The target is a cupin type-2 domain-containing protein from Aurantimonadaceae. Its binding site combines side chains from several β-strands with the loops around them, offering a mix of aromatic, polar and charged groups.

Target sequence: MKATLADLKSRLPLPATAEWPEGRFHVEALAHGTMSLQLFAPRGEDRRAPHSQDVLYIVISGRSGFLHEGERTEAKVGDALFVSAGETHRFEDVSDDFATWVIFWGPEGGEAESPNPSVFAAIDA

The binder is a 118-residue nanobody, with this starting sequence: QVQLVETGGGLVQPGGSLKLSCAASGSTIVFILMGWYRQAPGKQRELVATMTSGGGIKSEDSVKGRFTISRDNAKNTVYLQMNSLKPEDTAVYYCNAIRNRHFSEGYWGQGTQVTVSS

Folding the sequences together gives this model.
Amino acid sequence: MKATLADLKSRLPLPATAEWPEGRFHVEALAHGTMSLQLFAPRGEDRRAPHSQDVLYIVISGRSGFLHEGERTEAKVGDALFVSAGETHRFEDVSDDFATWVIFWGPEGGEAESPNPSVFAAIDA
Amino acid sequence: QVQLVETGGGLVQPGGSLKLSCAASGSTIVFILMGWYRQAPGKQRELVATMTSGGGIKSEDSVKGRFTISRDNAKNTVYLQMNSLKPEDTAVYYCNAIRNRHFSEGYWGQGTQVTVSS
């Protein structure tokens, strides 16, 4: 499976909806099992609700402020940003060319709080 | 059409307890994630606890052992039992419900005030 950035960018924005009256600035690139990869190129204010899965952002162009559970940091090209399911976050003050890959995966509510031990240790009880 | 209504907030002394309720009306769907968030004065809205339709629970470290989230899927209602309340728990508490996984509509309540002071 391959997705190209140029193809996905040419499709944005997708048609408006009631939730996204100025159009949708996100598009799914590919998916497998619980994992999906999307392109997100927010325009203006990011007011998305929290997500039910864990999410990883990989910034591919531009820059933005990033607010995550009350803490603000800077996001720029090459940065990776992890957000646990249910946590609040938003991009703010996005540059005109800001875009990020968005990877969702895993169970509803995110991975279990107790990480799996090593494969060797998981063979118990 | 979906509306979330929080109840159960109020003024309580340190060490006290409150139980918040959030009922969803306007739909009989079971939300894949419901949760409680809080916003203290001058701060951003932050996660307190969430619960999946299947019963999976996540809560922030500062409330573990003190707050318990639960759901009644038949009533489309999520609860937050708050024990051993501290002044730093003072905030407006909001309910959130998610029907779709990603880029969701999401539904928020209007909030209920919890004030912990002597």
């Amino acid at each position: 499976m391959k997705a190209t950035l140029a193809d996905l960018k040419s499709r944005l924005p997708l048609p408006a909806t009631a939730e996204w009256p100025e159009g949708r600035f996100h598009v799914e690139a590919l998916a497998h099992g619980t994992m999906s990869l999307q392109l997100f190129a927010p325009r203006g204010e990011d007011r998305r609700a929290p997500h039910s899965q864990d999410v990883l952002y990989i910034v591919i162009s531009g820059r933005s402020g990033f607010l995550h559970e009350g803490e603000r940091t800077e996001a720029k090209v090459g940065d990776a940003l992890f957000v646990s399911a249910g946590e609040t976050h938003r991009f703010e003050d996005v540059s005109d060319d800001f875009a990020t890959w968005v990877i969702f995966w895993g169970p509803e509510g995110g991975e279990a709080e107790s990480p799996n031990p090593s494969v060797f240790a998981a063979i118990d009880a | 059409q979906v509306q979330l209504v929080e109840t159960g907030g109020g003024l309580v002394q340190p060490g006290g307890s409150l139980k918040l309720s959030c009922a969803a009306s306007g739909s009989t769907i079971v939300f894949i994630l419901m949760g409680w968030y809080r916003q203290a004065p001058g701060k951003q809205r932050e996660l307190v606890a969430t619960m999946t339709s299947g019963g999976g629970i996540k809560s922030e470290d500062s409330v573990k052992g003190r707050f318990t989230i639960s759901r009644d899927n038949a009533k489309n209602t999520v609860y937050l039992q708050m024990n051993s309340l501290k002044p730093e728990d003072t905030a407006v508490y909001y309910c959130n419900a998610i029907r779709n996984r990603h880029f969701s509509e999401g539904y928020w309540g209007q909030g209920t005030q919890v004030t912990v002071s002597s």

Residues are numbered sequentially along each chain, without an antibody numbering scheme. Every structure and binding outcome here comes from computation, not measurement.

In the starting model, the binder's CDR3 loop reaches target H26, Q38, F40 and F104, while its framework lies against target P50, E69 and G86 to T88. Each trial makes substitutions in the template, the best binder so far, and is compared with it.

## Trial 1: S104Y

Binder S104, in CDR3, only grazes target E19 and A49. Is S104Y worth synthesizing if the goal is tighter binding?

Probably not; predicted binding is about the same, and the template stays. The tyrosine rests against target W20 and H26, but binder H102 loses its hydrogen bonds to target Q38 and Q53 and its contact with target F104. The gains and losses may cancel.

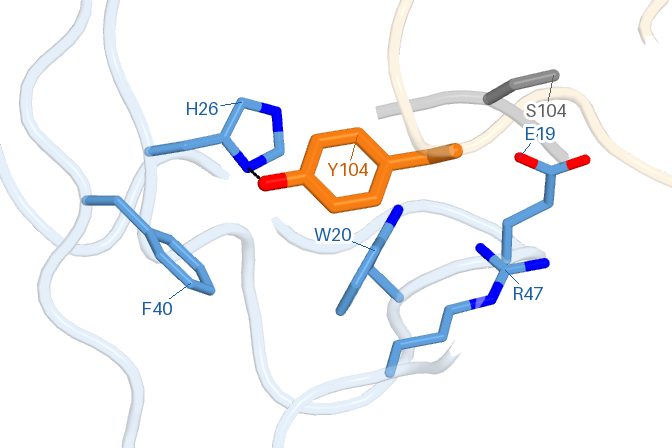
S104Y near target W20 and H26, with the old side chain in gray, the new one in orange and target residues in blue. Each close-up shows one of several predicted models, with close polar atoms joined by dashes; the text follows the consensus of the predictions, so the two can differ.

## Trial 2: H102G+F103I

In CDR3, binder H102 hydrogen-bonds to target Q38 and Q53 and touches target F104. Binder F103 sits against target H26, Q38, F40, R48 and F104. What is the predicted effect of H102G+F103I on binding?

Improvement. The pair enters the template. The glycine backbone hydrogen-bonds to target H51, and the isoleucine keeps most of the phenylalanine's partners, trading target R48 for W20. Smaller residues may let the loop settle more comfortably against this largely aromatic patch, though neither substitution can be credited alone.

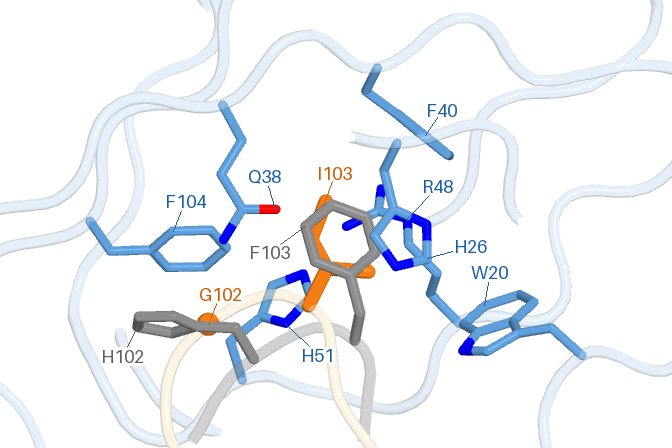
H102G+F103I among target W20, H26, Q38, F40, H51 and F104.

## Trial 3: I32Y+I98V

Binder I32, in CDR1, contacts target S52 and E108, while binder I98, in CDR3, lies along target P50, H51 and S52. Does binding get better or worse with I32Y+I98V?

Far worse, by prediction, so the template is unchanged. The variant cannot be placed reliably on the target, leaving its contacts unknown. Tyrosine may crowd the loop around target S52, or the shorter valine may leave a gap beside it.

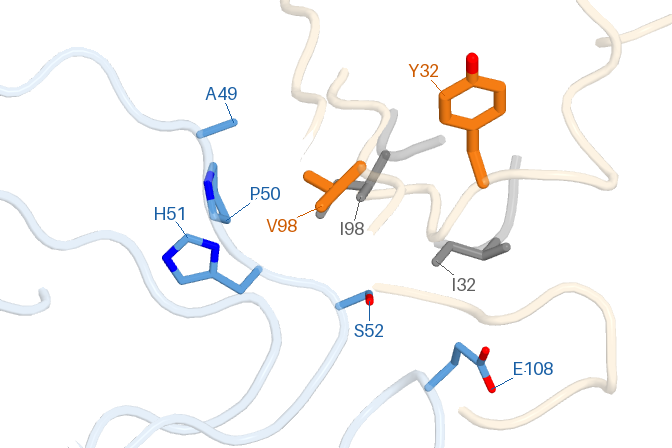
I32Y+I98V laid onto the template's pose, near target P50, H51, S52 and E108.

## Trial 4: E105R+G106D

In CDR3, binder E105 touches target E19 despite their shared negative charge, and binder G106 brushes target A49. Would E105R+G106D be worth keeping?

No, predicted binding falls sharply, and no dependable binding arrangement emerges. Arginine might seem a natural partner for target E19, but the aspartate puts a negative charge back next door and removes glycine's flexibility. Either substitution could be responsible.

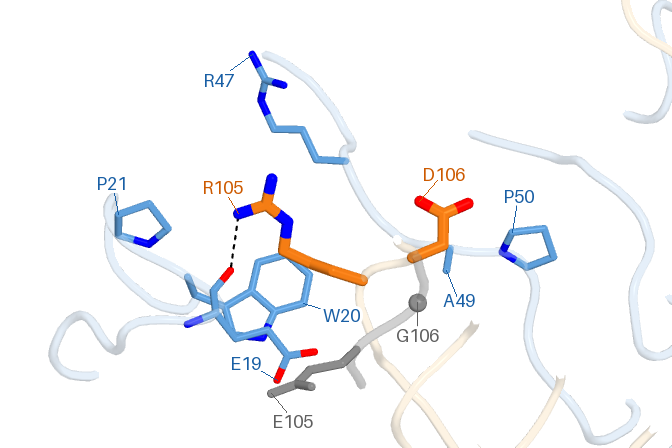
E105R+G106D near target E19, W20, R47 and A49.

## Trial 5: T52K

Binder T52, in CDR2, rests against target E108. What is the verdict on T52K: tighter, looser or the same?

Much looser, as modelled, and the threonine stays. The predicted complex is too uncertain to read contacts from. Lysine could in principle pair with the glutamate, but its long side chain may not fit where the compact threonine does.

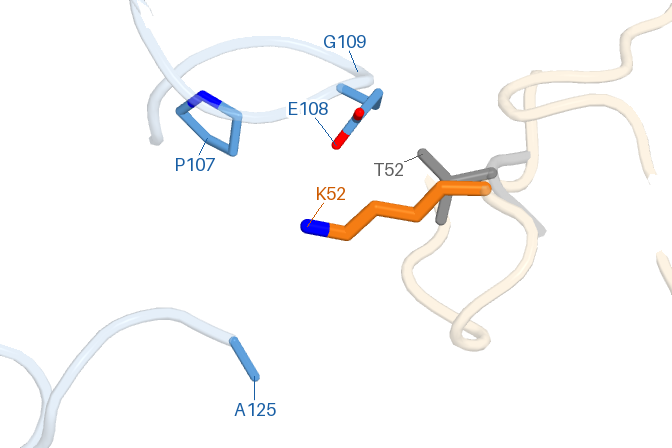
T52K beside target P107, E108 and G109.

## Trial 6: R101P

Binder R101, in CDR3, forms a salt bridge with target E108 and lies against target Q53. Is R101P worth making for tighter binding?

No, it is expected to bind far worse and is set aside. Its position on the target is uncertain. Proline cannot form the salt bridge, and its ring restricts the backbone, which may distort CDR3 at this point.

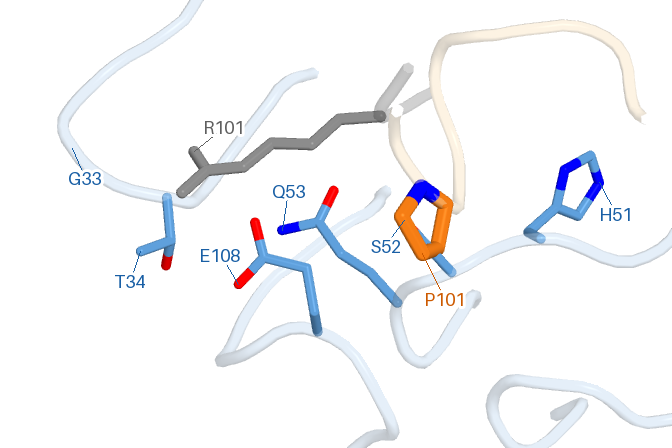
R101P laid onto the template's pose, near target S52, Q53 and E108.

## Trial 7: R101T+E105Y

Binder R101 pairs with target E108 and touches target Q53, while binder E105 sits against the like-charged target E19. Which word describes the predicted effect of R101T+E105Y on binding?

Negligible. The template stays. The threonine still touches target Q53 but makes no salt bridge, and the tyrosine spreads over target E19, W20 and R47. Binder S104 and G106 gain backbone hydrogen bonds to target A49 and R47, respectively. Meanwhile, binder G102 loses its bond to target H51, and binder I103 leaves target F40. The new contacts may offset the lost ones, so the salt bridge appears dispensable in this combination.

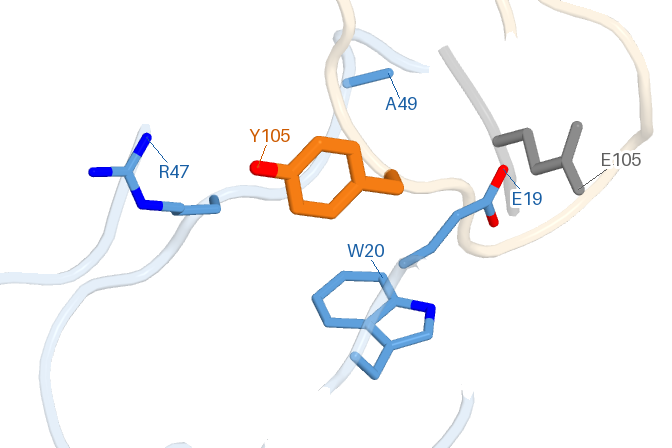
E105Y near target E19, W20, R47 and A49.

## Trial 8: I98L+R101K

Binder I98 lines target P50, H51 and S52, and binder R101 reaches target Q53 and E108. Does binding to the target get worse or better with I98L+R101K?

Worse, the prediction says, and neither substitution is kept. The leucine holds target H51 and S52 but loses P50, and the lysine only skims target S52, Q53 and E108, with no salt bridge. Binder G102 also loses its hydrogen bond to target H51. Preserving hydrophobicity and charge seems insufficient when shape and reach change, though the two effects cannot be separated.

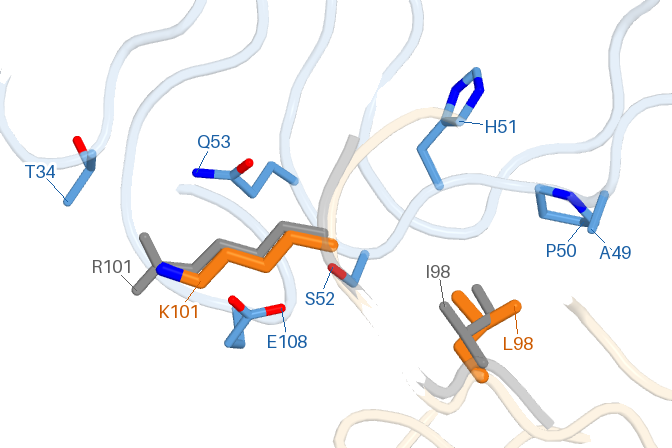
I98L+R101K near target P50, H51, S52, Q53 and E108.

## Trial 9: T52H

The template's T52 contacts target E108 from CDR2. If T52H were adopted, would it be worth keeping?

No, computed binding declines steeply, and the model gives no trustworthy placement. Histidine and lysine differ in shape and usual charge, yet both are larger than threonine, which suggests that space here is limited.

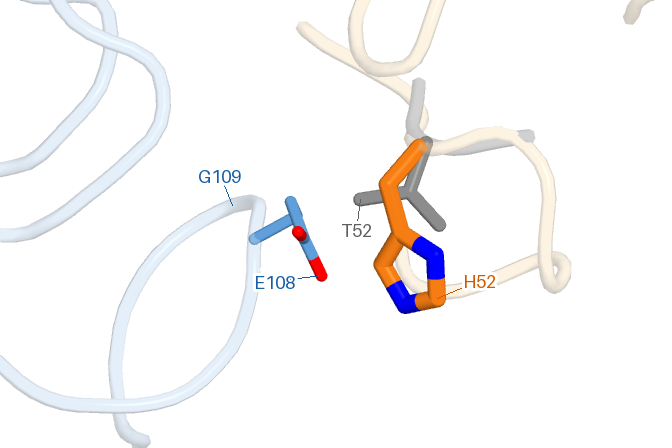
T52H beside target E108 and G109.

## Trial 10: G102Y

Binder G102 hydrogen-bonds through its backbone to target H51. Is binding tighter, looser or the same with G102Y?

Far looser, by prediction, so glycine remains. No reliable complex is available to explain why. The loop may now depend on a close approach or a backbone bend that tyrosine cannot accommodate.

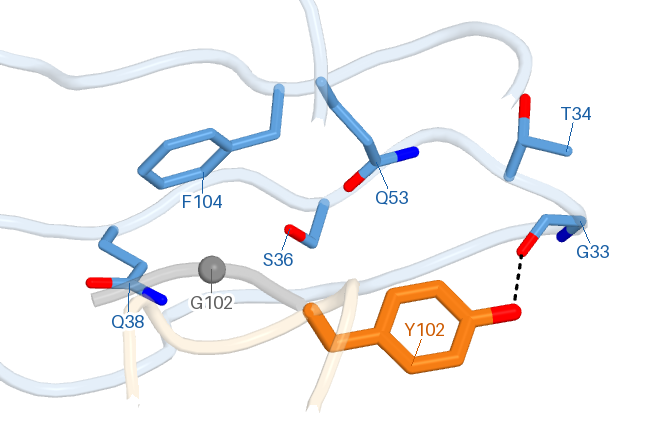
G102Y near target T34, Q38, Q53 and F104.

## Trial 11: G102I

Binder G102, with its backbone bond to target H51, now becomes a branched aliphatic residue. Is G102I worth synthesizing?

No, predicted binding is far weaker, and the template stands. The isoleucine finds no consistent partner on the target. Binder I103 gains contact with target H51, while binder E105 loses target E19, suggesting a shifted loop. The starting histidine does fit at position 102, so a side chain is possible, but with I103 alongside, glycine does much better than either replacement.

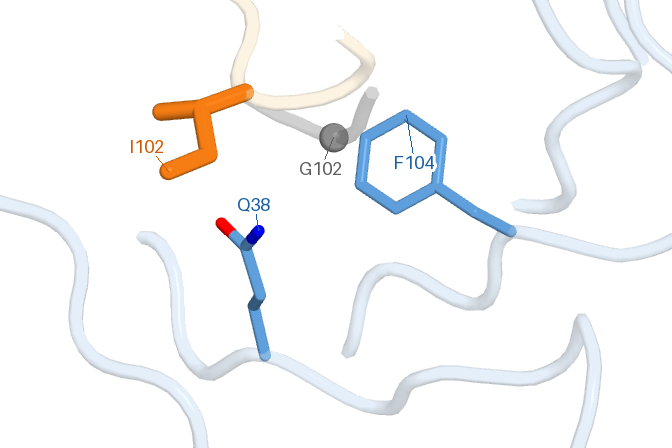
G102I near target Q38 and F104.

## Trial 12: E105P

Binder E105 holds its negative charge close to target E19, which it also touches. What does the prediction give for E105P?

Improvement. The proline joins the template. It nestles against target E19 and W20, and binder S104 gains a backbone-to-backbone hydrogen bond with target A49. Binder G102 gives up its bond to target H51, and binder I103 its contact with target F40.

Removing the charge repulsion probably helps, but arginine and tyrosine remove it too, with no net gain in their paired trials. Their partner substitutions may mask a benefit, or proline may add something by stiffening the loop in a suitable shape.

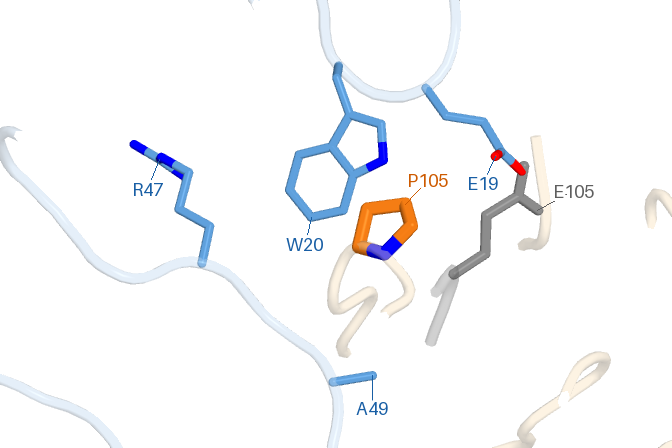
E105P near target E19, W20 and A49, with the old binder laid onto the new pose.

## Trial 13: T28D

Binder T28, in CDR1, has no lasting contact with the target. Does binding get better or worse with T28D?

Most likely neither, according to the model, and the template keeps its threonine. The aspartate makes no steady contact either, so its charge probably lies too far from the interface to matter.

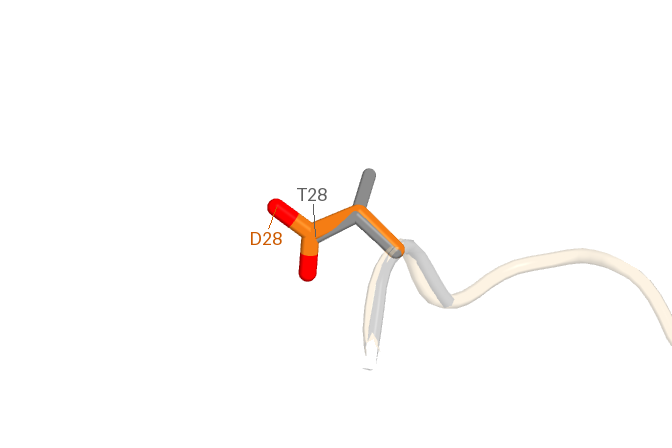
T28D, with no target residue close enough to be drawn.

## Trial 14: N96L

Binder N96, at the base of CDR3, makes only glancing contact with target A49 and P50. Would N96L be worth keeping?

Yes, predicted binding improves, and the leucine enters the template. It presses against target P50, whose nonpolar ring plausibly suits a hydrocarbon side chain better than an amide. This apparently outweighs the contacts lost between binder I32, Q44 and I98 and target E108, G70 and P50, respectively.

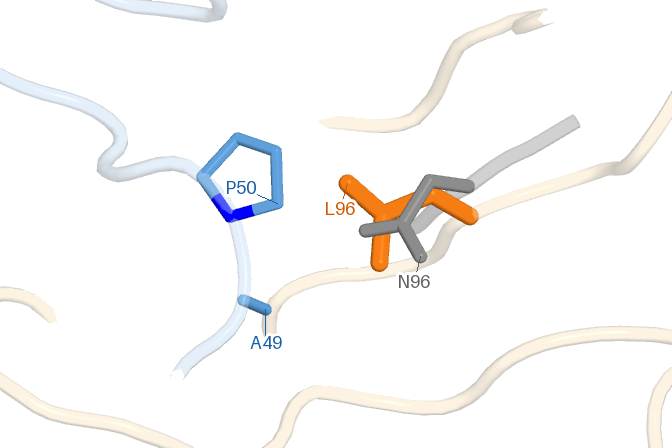
N96L beside target A49 and P50.

## Trial 15: T52N+G106L

Binder T52 leans on target E108, and binder G106 just reaches target A49. What is the verdict on T52N+G106L: tighter, looser or the same?

Looser, as computed, so the pair is dropped. The asparagine touches target E108 and hydrogen-bonds to its backbone, the leucine meets target A49, and binder I32 and I98 gain contacts too. However, target E69 loses its hydrogen bond to the backbone of binder L47, along with its contact with the like-charged binder E46. The local gains may come at the cost of unseating the framework, though neither substitution can be singled out.

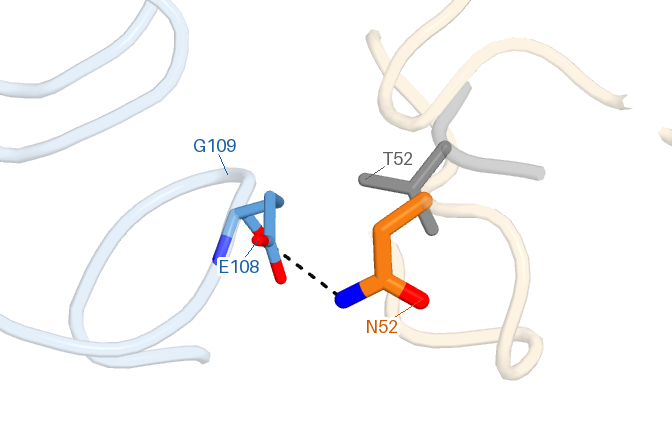
T52N beside target E108 and G109.

## What this target wants

The best design overall is N96L+H102G+F103I+E105P. It is predicted to bind far better than the starting nanobody, with a confidently modelled interface.

Its sequence: QVQLVETGGGLVQPGGSLKLSCAASGSTIVFILMGWYRQAPGKQRELVATMTSGGGIKSEDSVKGRFTISRDNAKNTVYLQMNSLKPEDTAVYYCLAIRNRGISPGYWGQGTQVTVSS

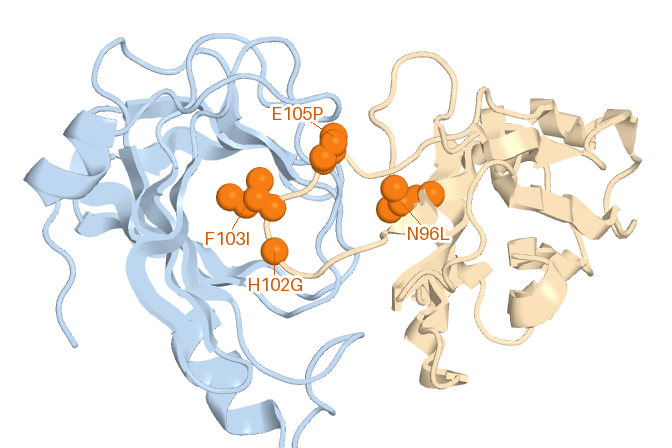
The whole final complex, with the target in pale blue, the binder in pale orange and side chains that differ from the start as orange spheres.

The predictions favor a CDR3 with compact, nonpolar contacts. Binder L96 covers target P50, binder I103 sits among target W20, H26, Q38, F40, R48 and F104, and binder P105 meets target E19 and W20 without a competing charge. Glycine is favored at binder position 102, and the backbone of binder S104 bonds to target A49. Binder R101 supplies a salt bridge to target E108, given up without predicted cost only in R101T+E105Y.

The framework carries much of the remaining interface, although no trial varies it. Aromatic binder Y37 and W108 both contact target P50, and the backbones of binder R45 and L47 hydrogen-bond to target T88 and E69, respectively. In the other loops, aliphatic binder I32 and L33 rest on target S52, and the small binder T52 on target E108.

In the binder, the predictions argue against large side chains at 52, tyrosine or isoleucine at 102, and proline at 101. Substitutions at 32, 98 and 106 also call for caution, though they appear only in pairs. Above all, the predictions favor side chains that fit while leaving the rest of the interface seated, since extra contacts or an opposite charge alone do not ensure a gain.